The target is RPABC3, a small subunit shared by RNA polymerases I, II and III. Its binding site is a surface of β-strands and adjoining loops, and the binder is a helical miniprotein of 64 residues.

Target sequence: MSGGGGDATLFEESFTVTDHDQSKYDRVARISCTSSDSQTVMVLDINTELFPCVVSDPLHVVLSTTLSPDGSKEDDKGWRDVGKGGDAPATLADLYDYVCYGKIYKFEETYDGNTINAYVSFGGLLMSLQGPVKKLTPLRVDNVYLLIKK

Starting binder sequence: MSLFEKAKELLKENPDILKGITDEQLKDIIEHLMEFFKMSEEEFAEKMPDIFYNMKDYTRFLKR

Predicted structure:
């Protein structure tokens, strides 16, 4: 009965925006964020037309391998019901304000064994995460969805 | 062959990637990406085709 094993979430944390720089791009800002427990630092290029934010904003951030709410169903149908009408959420994206898809291009553990650095590109909009091995080890994958809400 | 020259060859073979980019912008992008990903020139050269292939619409974000 329990839903164990159906969750495709690889990373989930609460962050606070600590810096916001939109000097280089018209529709993109680079934000720096620190997790609520101060163990994880995120730098992210974000499309400000789709997700306006400012310093001090709280962000809830998820990295996931699928948009399916139960984390499964690759060969099954249940795709393409999104967009028209819907009594129920069609994907995980319906619960979040900002969703994009990207590739992890570098994933490294530090020699102290306690920290991972992961580097991601969402079509050229970049993200880095630095934090504890326990939280970031699941990001040893090729592709991820980034989901953000306030 | 330099990273810049390798990048230009890639863009010649894939004209929709980074369409309209100037040489100065391309050099800046390469430097920025290498710095952000903390990659050596050798490591970046290996990954550059895949990185650029996933940046097809990126120039829409650059200031005009």
């Amino acid at each position: 009965m329990s839903g164990g094993g159906g969750d495709a979430t690889l990373f989930e944390e609460s962050f606070t925006v600590t810096d916001h720089d939109q000097s280089k791009y018209d529709r993109v800002a680079r934000i720096s964020c620190t997790s609520s427990d101060s163990q994880t630092v995120m730098v992210l290029d974000i499309n400000t037309e789709l997700f306006p934010c400012v310093v001090s904003d709280p962000l809830h951030v998820v990295l996931s391998t699928t948009l399916s709410p139960d984390g499964s169903k690759e060969d099954d149908k249940g795709w393409r019901d999104v967009g028209k009408g819907g009594d129920a959420p069609a994907t995980l994206a319906d619960l979040y304000d900002y969703v994009c898809y990207g590739k992890i291009y570098k994933f490294e553990e530090t020699y102290d064994g306690n920290t991972i650095n992961a580097y991601v590109s969402f079509g050229g909009l970049l993200m880095s995460l630095q934090g504890p091995v326990k939280k970031l080890t699941p990001l040893r994958v090729d592709n991820v969805y980034l989901l953000i809400k306030k | 062959m330099s990273l810049f020259e390798k990048a230009k060859e890639l863009l010649k073979e894939n004209p929709d990637i980074l369409k309209g980019i100037t040489d100065e912008q391309l050099k800046d992008i390469i430097e920025h990406l290498m710095e952000f990903f903390k990659m050596s020139e050798e490591e970046f050269a290996e990954k550059m085709p895949d990185i650029f292939y996933n940046m097809k619409d990126y120039t829409r974000f650059l200031k005009r």

The target's strands present Val43, Tyr105, Tyr119 and Leu126 alongside the basic residues Arg30, Lys103 and Lys106. Its loops contribute Gln22 through Arg27, and Gly123 and Gly124. Nothing here is measured: every structure and every effect on binding is a computed prediction. Each variant is made from, and compared with, the working design, meaning the best so far.

## Variant 1: N54G

Binder Asn54, on helix 3, hydrogen-bonds to target Tyr105. The N54G variant is predicted to bind far more weakly than the starting design. It has no reliable bound structure, but glycine removes the hydrogen-bonding side chain and may also loosen the helix.

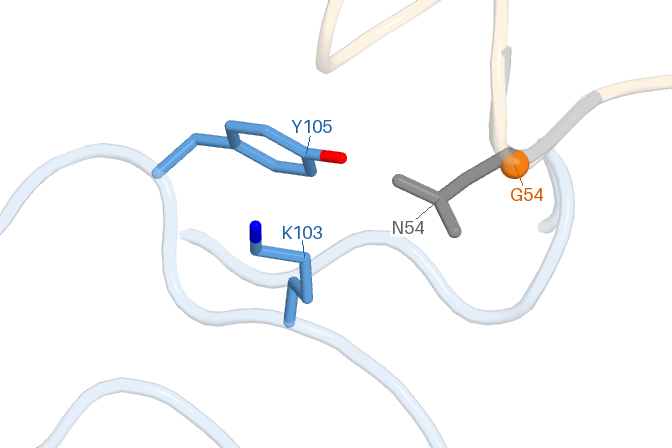
N54G laid onto the earlier design's pose, with the old residue gray, the new one orange, and target Lys103 and Tyr105 blue. Throughout, dashed lines are the polar contacts of just the one model drawn; the text goes by what most predictions agree on, which may be fewer bonds.

## Variant 2: Y58L

Binder Tyr58, also on helix 3, lies against target Tyr25 and Gly124 and hydrogen-bonds to the former. With Y58L, modelled binding deteriorates sharply. The binder's placement becomes uncertain, perhaps because leucine lacks the reach and flat face of a ring.

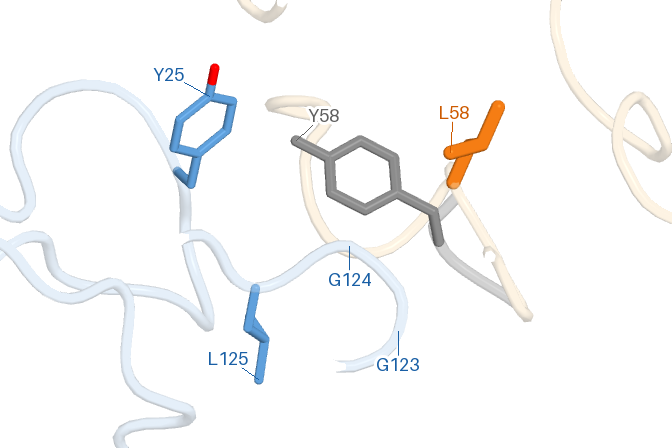
Y58L with target Tyr25, Gly123, Gly124 and Leu125.

## Variant 3: F36L+K38Q

On binder helix 2, Phe36 contacts target Arg30, Val43, Tyr119, Leu126, Met127 and Ser128. Binder Lys38 touches target Tyr119 and hydrogen-bonds through its backbone to Lys106. F36L+K38Q is predicted to be highly detrimental to binding. No dependable complex emerges. Shrinking the well-surrounded phenylalanine is a plausible cause, although the two mutations cannot be separated.

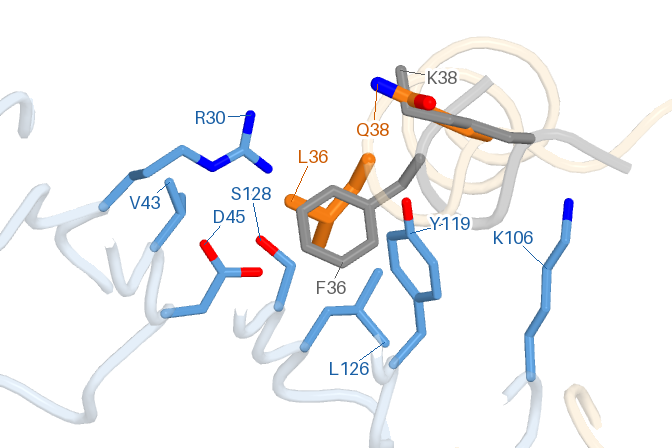
F36L+K38Q with target residues including Arg30, Val43, Lys106 and Tyr119.

## Variant 4: N54L

N54L replaces the binder amide that bonds to target Tyr105 with a hydrocarbon of similar size. The variant is expected to bind much more weakly than the working design, and its docking is unresolved. Since leucine suits helices well, this result and N54G together point to a need for the polar group.

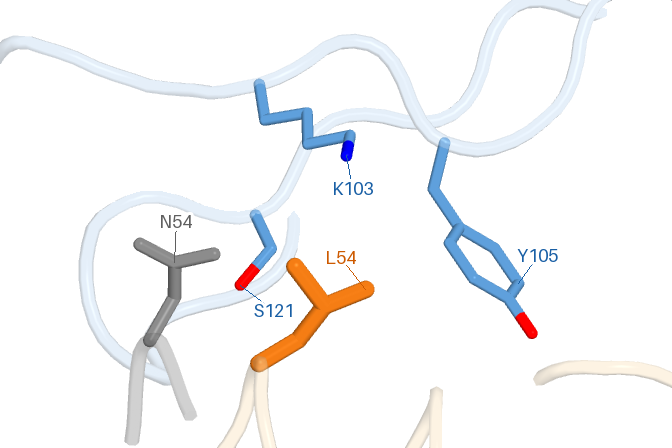
N54L with target Lys103, Tyr105 and Ser121.

## Variant 5: F36D

F36D puts a short acid where the binder's ring meets target Arg30, Val43 and Leu126. Computed binding falls far below that of the working design, with no clear bound arrangement. Any attraction to Arg30 probably cannot repay the lost packing and the cost of burying a charge.

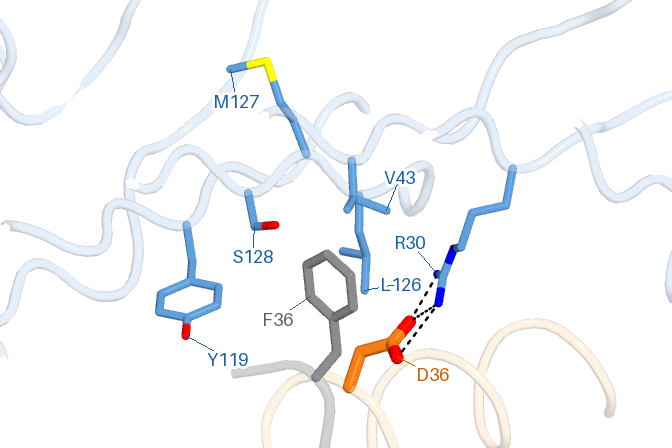
F36D with target Arg30, Val43, Tyr119 and Leu126 through Ser128.

## Variant 6: F36E

F36E places a longer acid at the same binder position, facing target Arg30 and its nonpolar neighbors. The mutation is predicted to be severely harmful to binding. Again no trustworthy structure results, suggesting that extra reach does not make a carboxylate a substitute for the ring.

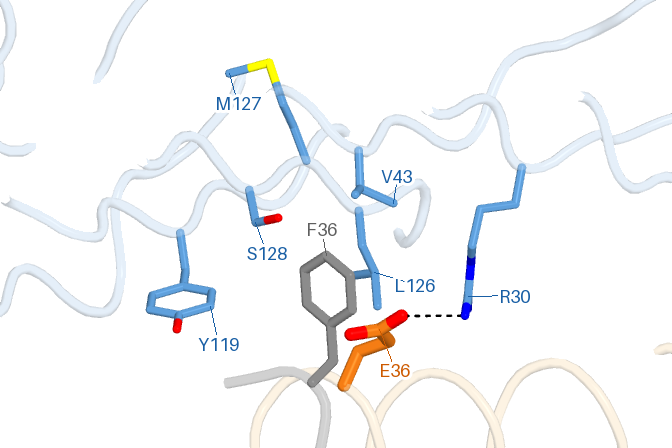
F36E with target Arg30, Val43, Tyr119 and Leu126 through Ser128.

## Variant 7: K63L

Lys63, in the binder's tail, lies along target Lys24, Tyr25 and Asp26 and hydrogen-bonds to the backbone of Ser23. The K63L variant is expected to bind more weakly, so the starting sequence remains the working design. The new contacts are uncertain, but leucine has no amino group to offer this polar loop, which may explain the loss.

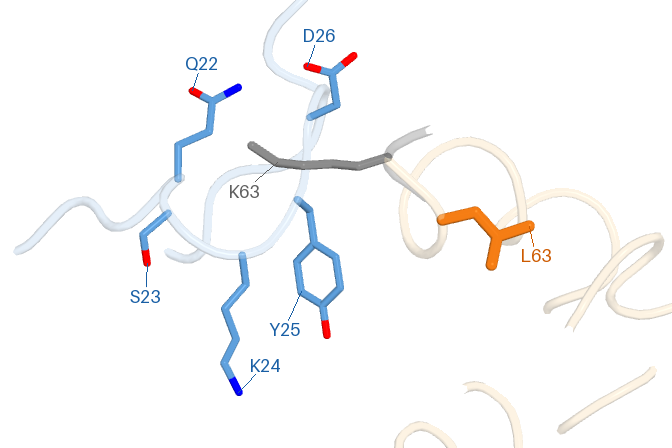
K63L with the target loop from Gln22 to Asp26.

## Variant 8: L33V+K47L

Binder Leu33, on helix 2, rests against target Leu126, while binder Lys47, on helix 3, hydrogen-bonds to the backbone of target Tyr105. With L33V+K47L, predicted binding improves greatly, and the variant becomes the working design.

Val33 and Leu47 only graze those same partners. Elsewhere, binder Asn54 gains packing against target Ser121 and a hydrogen bond to its backbone. Binder Lys38 loses contact with target Tyr119, Glu43 its salt bridge to target Lys106, and Tyr58 its hydrogen bond to target Tyr25. The helices may settle more favorably, but the contacts do not readily explain so large a gain, and neither mutation can take sole credit.

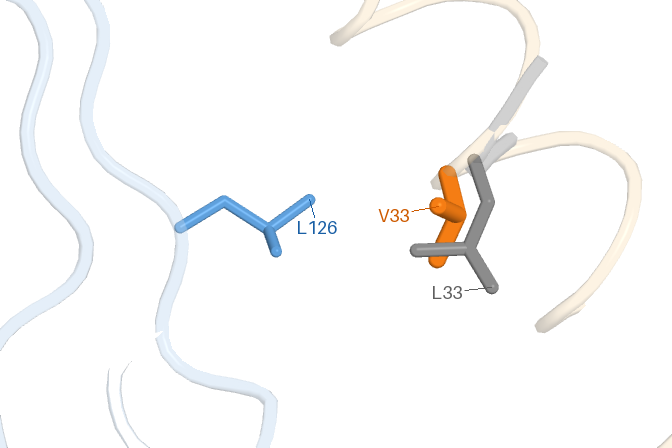
L33V with target Leu126.

## Variant 9: M55F

Binder Met55, on helix 3, touches target Gly124. M55F is predicted to be detrimental relative to the new working design. Phenylalanine keeps that contact and reaches target Leu126, but binder Asn54 loses its hydrogen bond to the backbone of target Ser121. The rigid ring may gain packing at the expense of its neighbor's geometry.

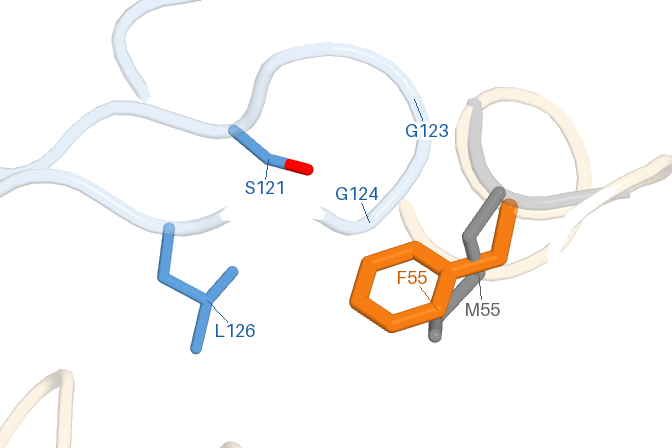
M55F with target Ser121, Gly123, Gly124 and Leu126.

## Variant 10: H32F+N54Q

In the working design, His32 on helix 2 touches and hydrogen-bonds to target Lys24. Binder Asn54 sits against target Tyr105 and Ser121, bonding to the Ser121 side chain and the backbones of Ser121, Gly123 and Gly124. The H32F+N54Q variant is expected to bind far more weakly.

The binder shifts. Its Phe32 meets target Lys24, Tyr25 and Arg30, while Gln54 retains only the Gly123 bond from the former network. Binder Phe37 moves onto target Arg30, Val43 and Asp45, and Phe36 leaves target Tyr119, Leu126 and Met127. An overlong amide, the new ring, or both could drive the displacement.

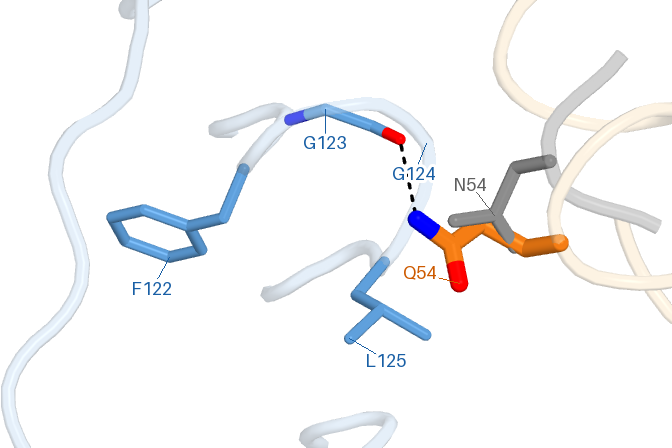
N54Q with target Phe122 through Leu125, the old binder laid onto the new pose.

## Variant 11: D28K+F36L

Binder Asp28, on helix 2, hydrogen-bonds to target Tyr25, and binder Phe36 covers the patch around target Val43 and Leu126. With D28K+F36L, modelled binding worsens greatly, and the binder has no well-defined position. Both variants containing F36L fare badly, consistent with a need for the ring, but the charge reversal may contribute here.

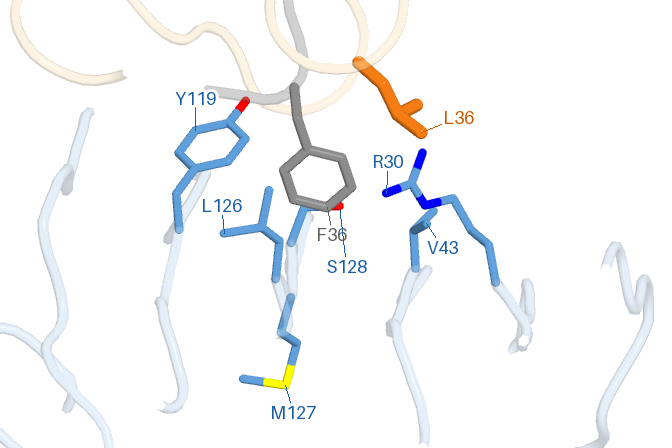
F36L with target Arg30, Val43, Tyr119 and Leu126 through Ser128.

## Variant 12: Y58F

Binder Tyr58 now touches target Gly124 without bonding to Tyr25, and Y58F removes its hydroxyl. The mutation is predicted to benefit binding and joins the working design. Phe58 contacts both target residues, and binder Phe61 gains a backbone-to-backbone hydrogen bond with target Asp26. Taken with Y58L, this suggests that the ring is the useful part and fits better without the hydroxyl.

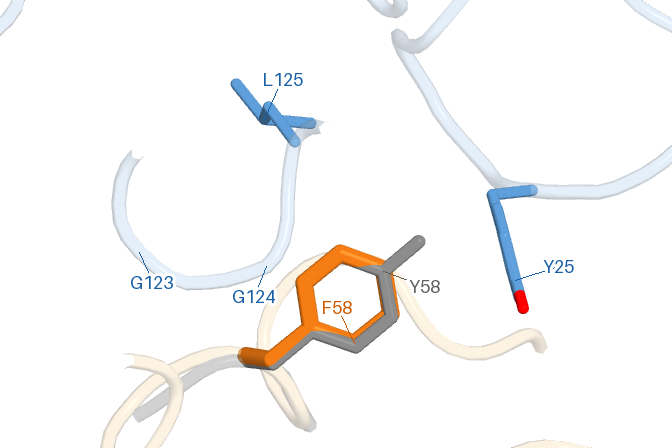
Y58F with target Tyr25, Gly123, Gly124 and Leu125.

## Variant 13: F36E+L62Y

Binder Phe36 contacts target Arg30, Val43 and Leu126 through Ser128, while Leu62, in the binder's tail, leans on target Tyr25. The F36E+L62Y variant is expected to show much weaker binding. Glu36 keeps only the Arg30 contact, and Tyr62 finds no lasting partner. The binder shifts, its Phe37 giving up packing against target Tyr105 for Arg30 and Met127. Given the earlier result for F36E alone, the acid may suffice to explain the loss.

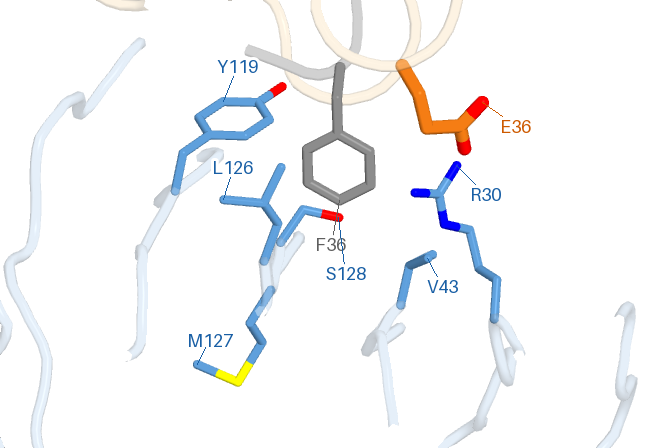
F36E with target Arg30, Val43, Tyr119 and Leu126 through Ser128.

## Variant 14: H32D

Binder His32 at this stage simply rests against target Lys24. With H32D, computed binding improves, and the mutation is carried forward. Asp32 keeps that contact, forms salt bridges with target Lys24 and Arg30, and hydrogen-bonds to Tyr25, although binder Asp28 loses its own bridge to Lys24. An acid probably suits position 32, unlike position 36, because it reaches basic partners without sacrificing extensive nonpolar packing.

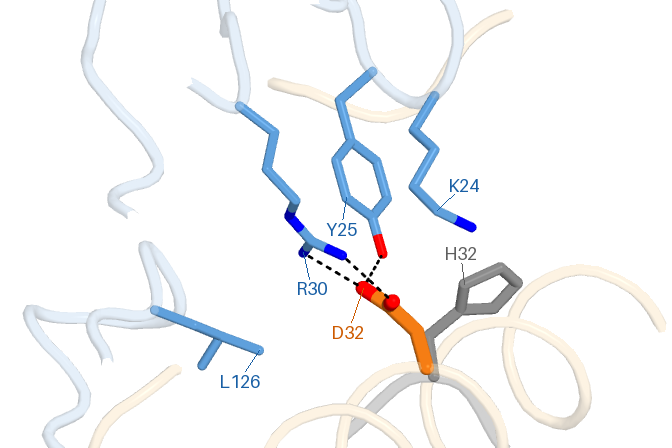
H32D with target Lys24, Tyr25, Arg30 and Leu126.

## Variant 15: D32H+F36D

This pair moves the acid from binder position 32, where it bridges target Lys24 and Arg30, to position 36, where phenylalanine covers target Val43 and Leu126. D32H+F36D is predicted to be strongly detrimental to binding. No credible complex is obtained. Each change is unfavorable in a separate comparison, so lost salt bridges and lost packing probably both matter.

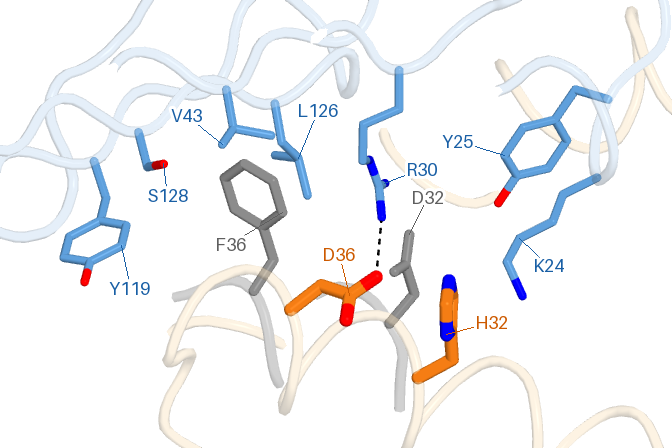
D32H+F36D with target residues including Lys24, Tyr25, Arg30, Val43 and Leu126.

## Variant 16: L62S

L62S puts a small polar residue where binder Leu62 meets target Tyr25. The variant is expected to bind far more weakly than the working design. Ser62 merely brushes target Asp26 and Arg27. Binder Asp32 loses its packing against target Lys24 and its bond to Tyr25, and approaches the like charge of target Asp45. Binder Asp50 loses packing against target Lys103, though Asn54 gains a bond to target Tyr105. These scattered changes suggest that leucine helps hold the whole binder in register.

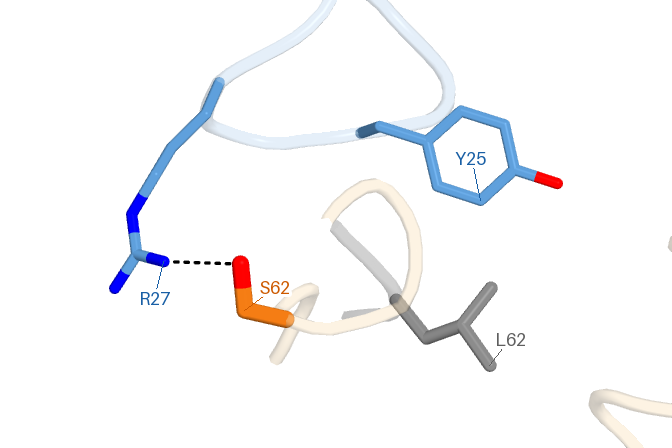
L62S with target Tyr25 and Arg27.

## Variant 17: K63A

Binder Lys63 still lies along target Lys24, Tyr25 and Asp26, and now forms a salt bridge with Asp26. With K63A, predicted binding drops steeply, and the working design stands. The variant cannot be placed with confidence. Alanine lacks both the length and the charge that presumably secure the tail.

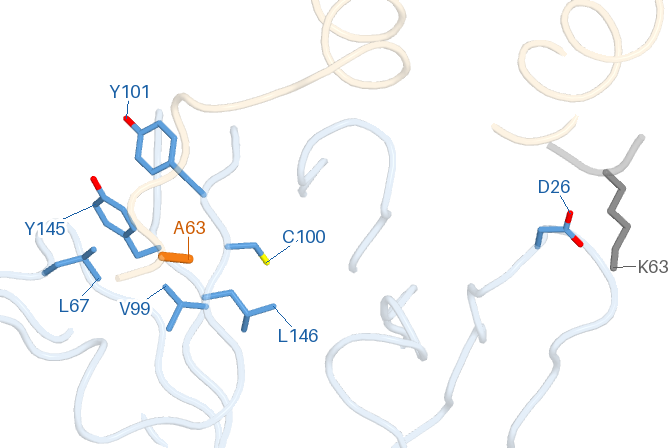
K63A laid onto the earlier design's pose, with target residues including Asp26, Leu67, Tyr101 and Tyr145.

## What the target wants

The best design overall is variant 14, which carries H32D+L33V+K47L+Y58F. It is predicted to bind far better than the start, through a confidently modelled interface.

Final binder sequence: MSLFEKAKELLKENPDILKGITDEQLKDIIEDVMEFFKMSEEEFAELMPDIFYNMKDFTRFLKR

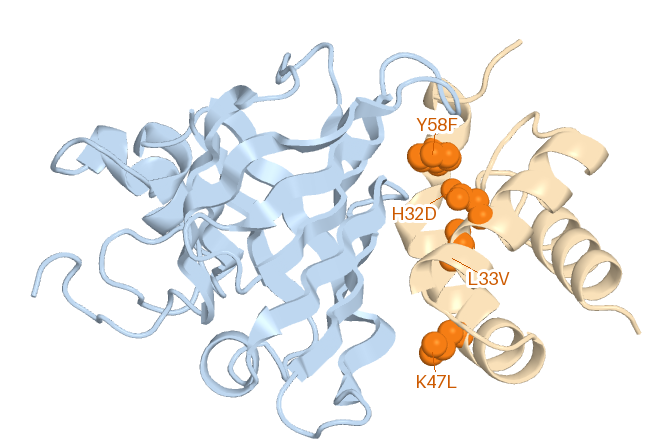
The final complex, with the target pale blue, the binder pale orange, and the side chains changed by H32D+L33V+K47L+Y58F as orange spheres.

The predictions favor an aromatic center with well-placed polar groups around it. Binder Phe36 covers target Val43 and Leu126, while Phe37 covers target Tyr105 and Tyr119. On one flank, binder Asp32 pairs with target Lys24 and Arg30. On the other, binder Asp50 pairs with target Lys103, and the short amide of Asn54 bonds to target Ser121, Gly123 and Gly124. The target loop around Tyr25 and Asp26 is best served by binder phenylalanines at 58 and 61, leucine at 62 and lysine at 63. The roles of Phe37, Asp50 and Phe61 rest on modelled contacts alone, and Val33 and Leu47 are supported only as a pair.

The predictions disfavor an acid at binder position 36, and probably leucine there too. They also argue against removing the amide at 54 or the ring at 58, placing phenylalanine at 55, and trimming the tail's side chains at 62 and 63.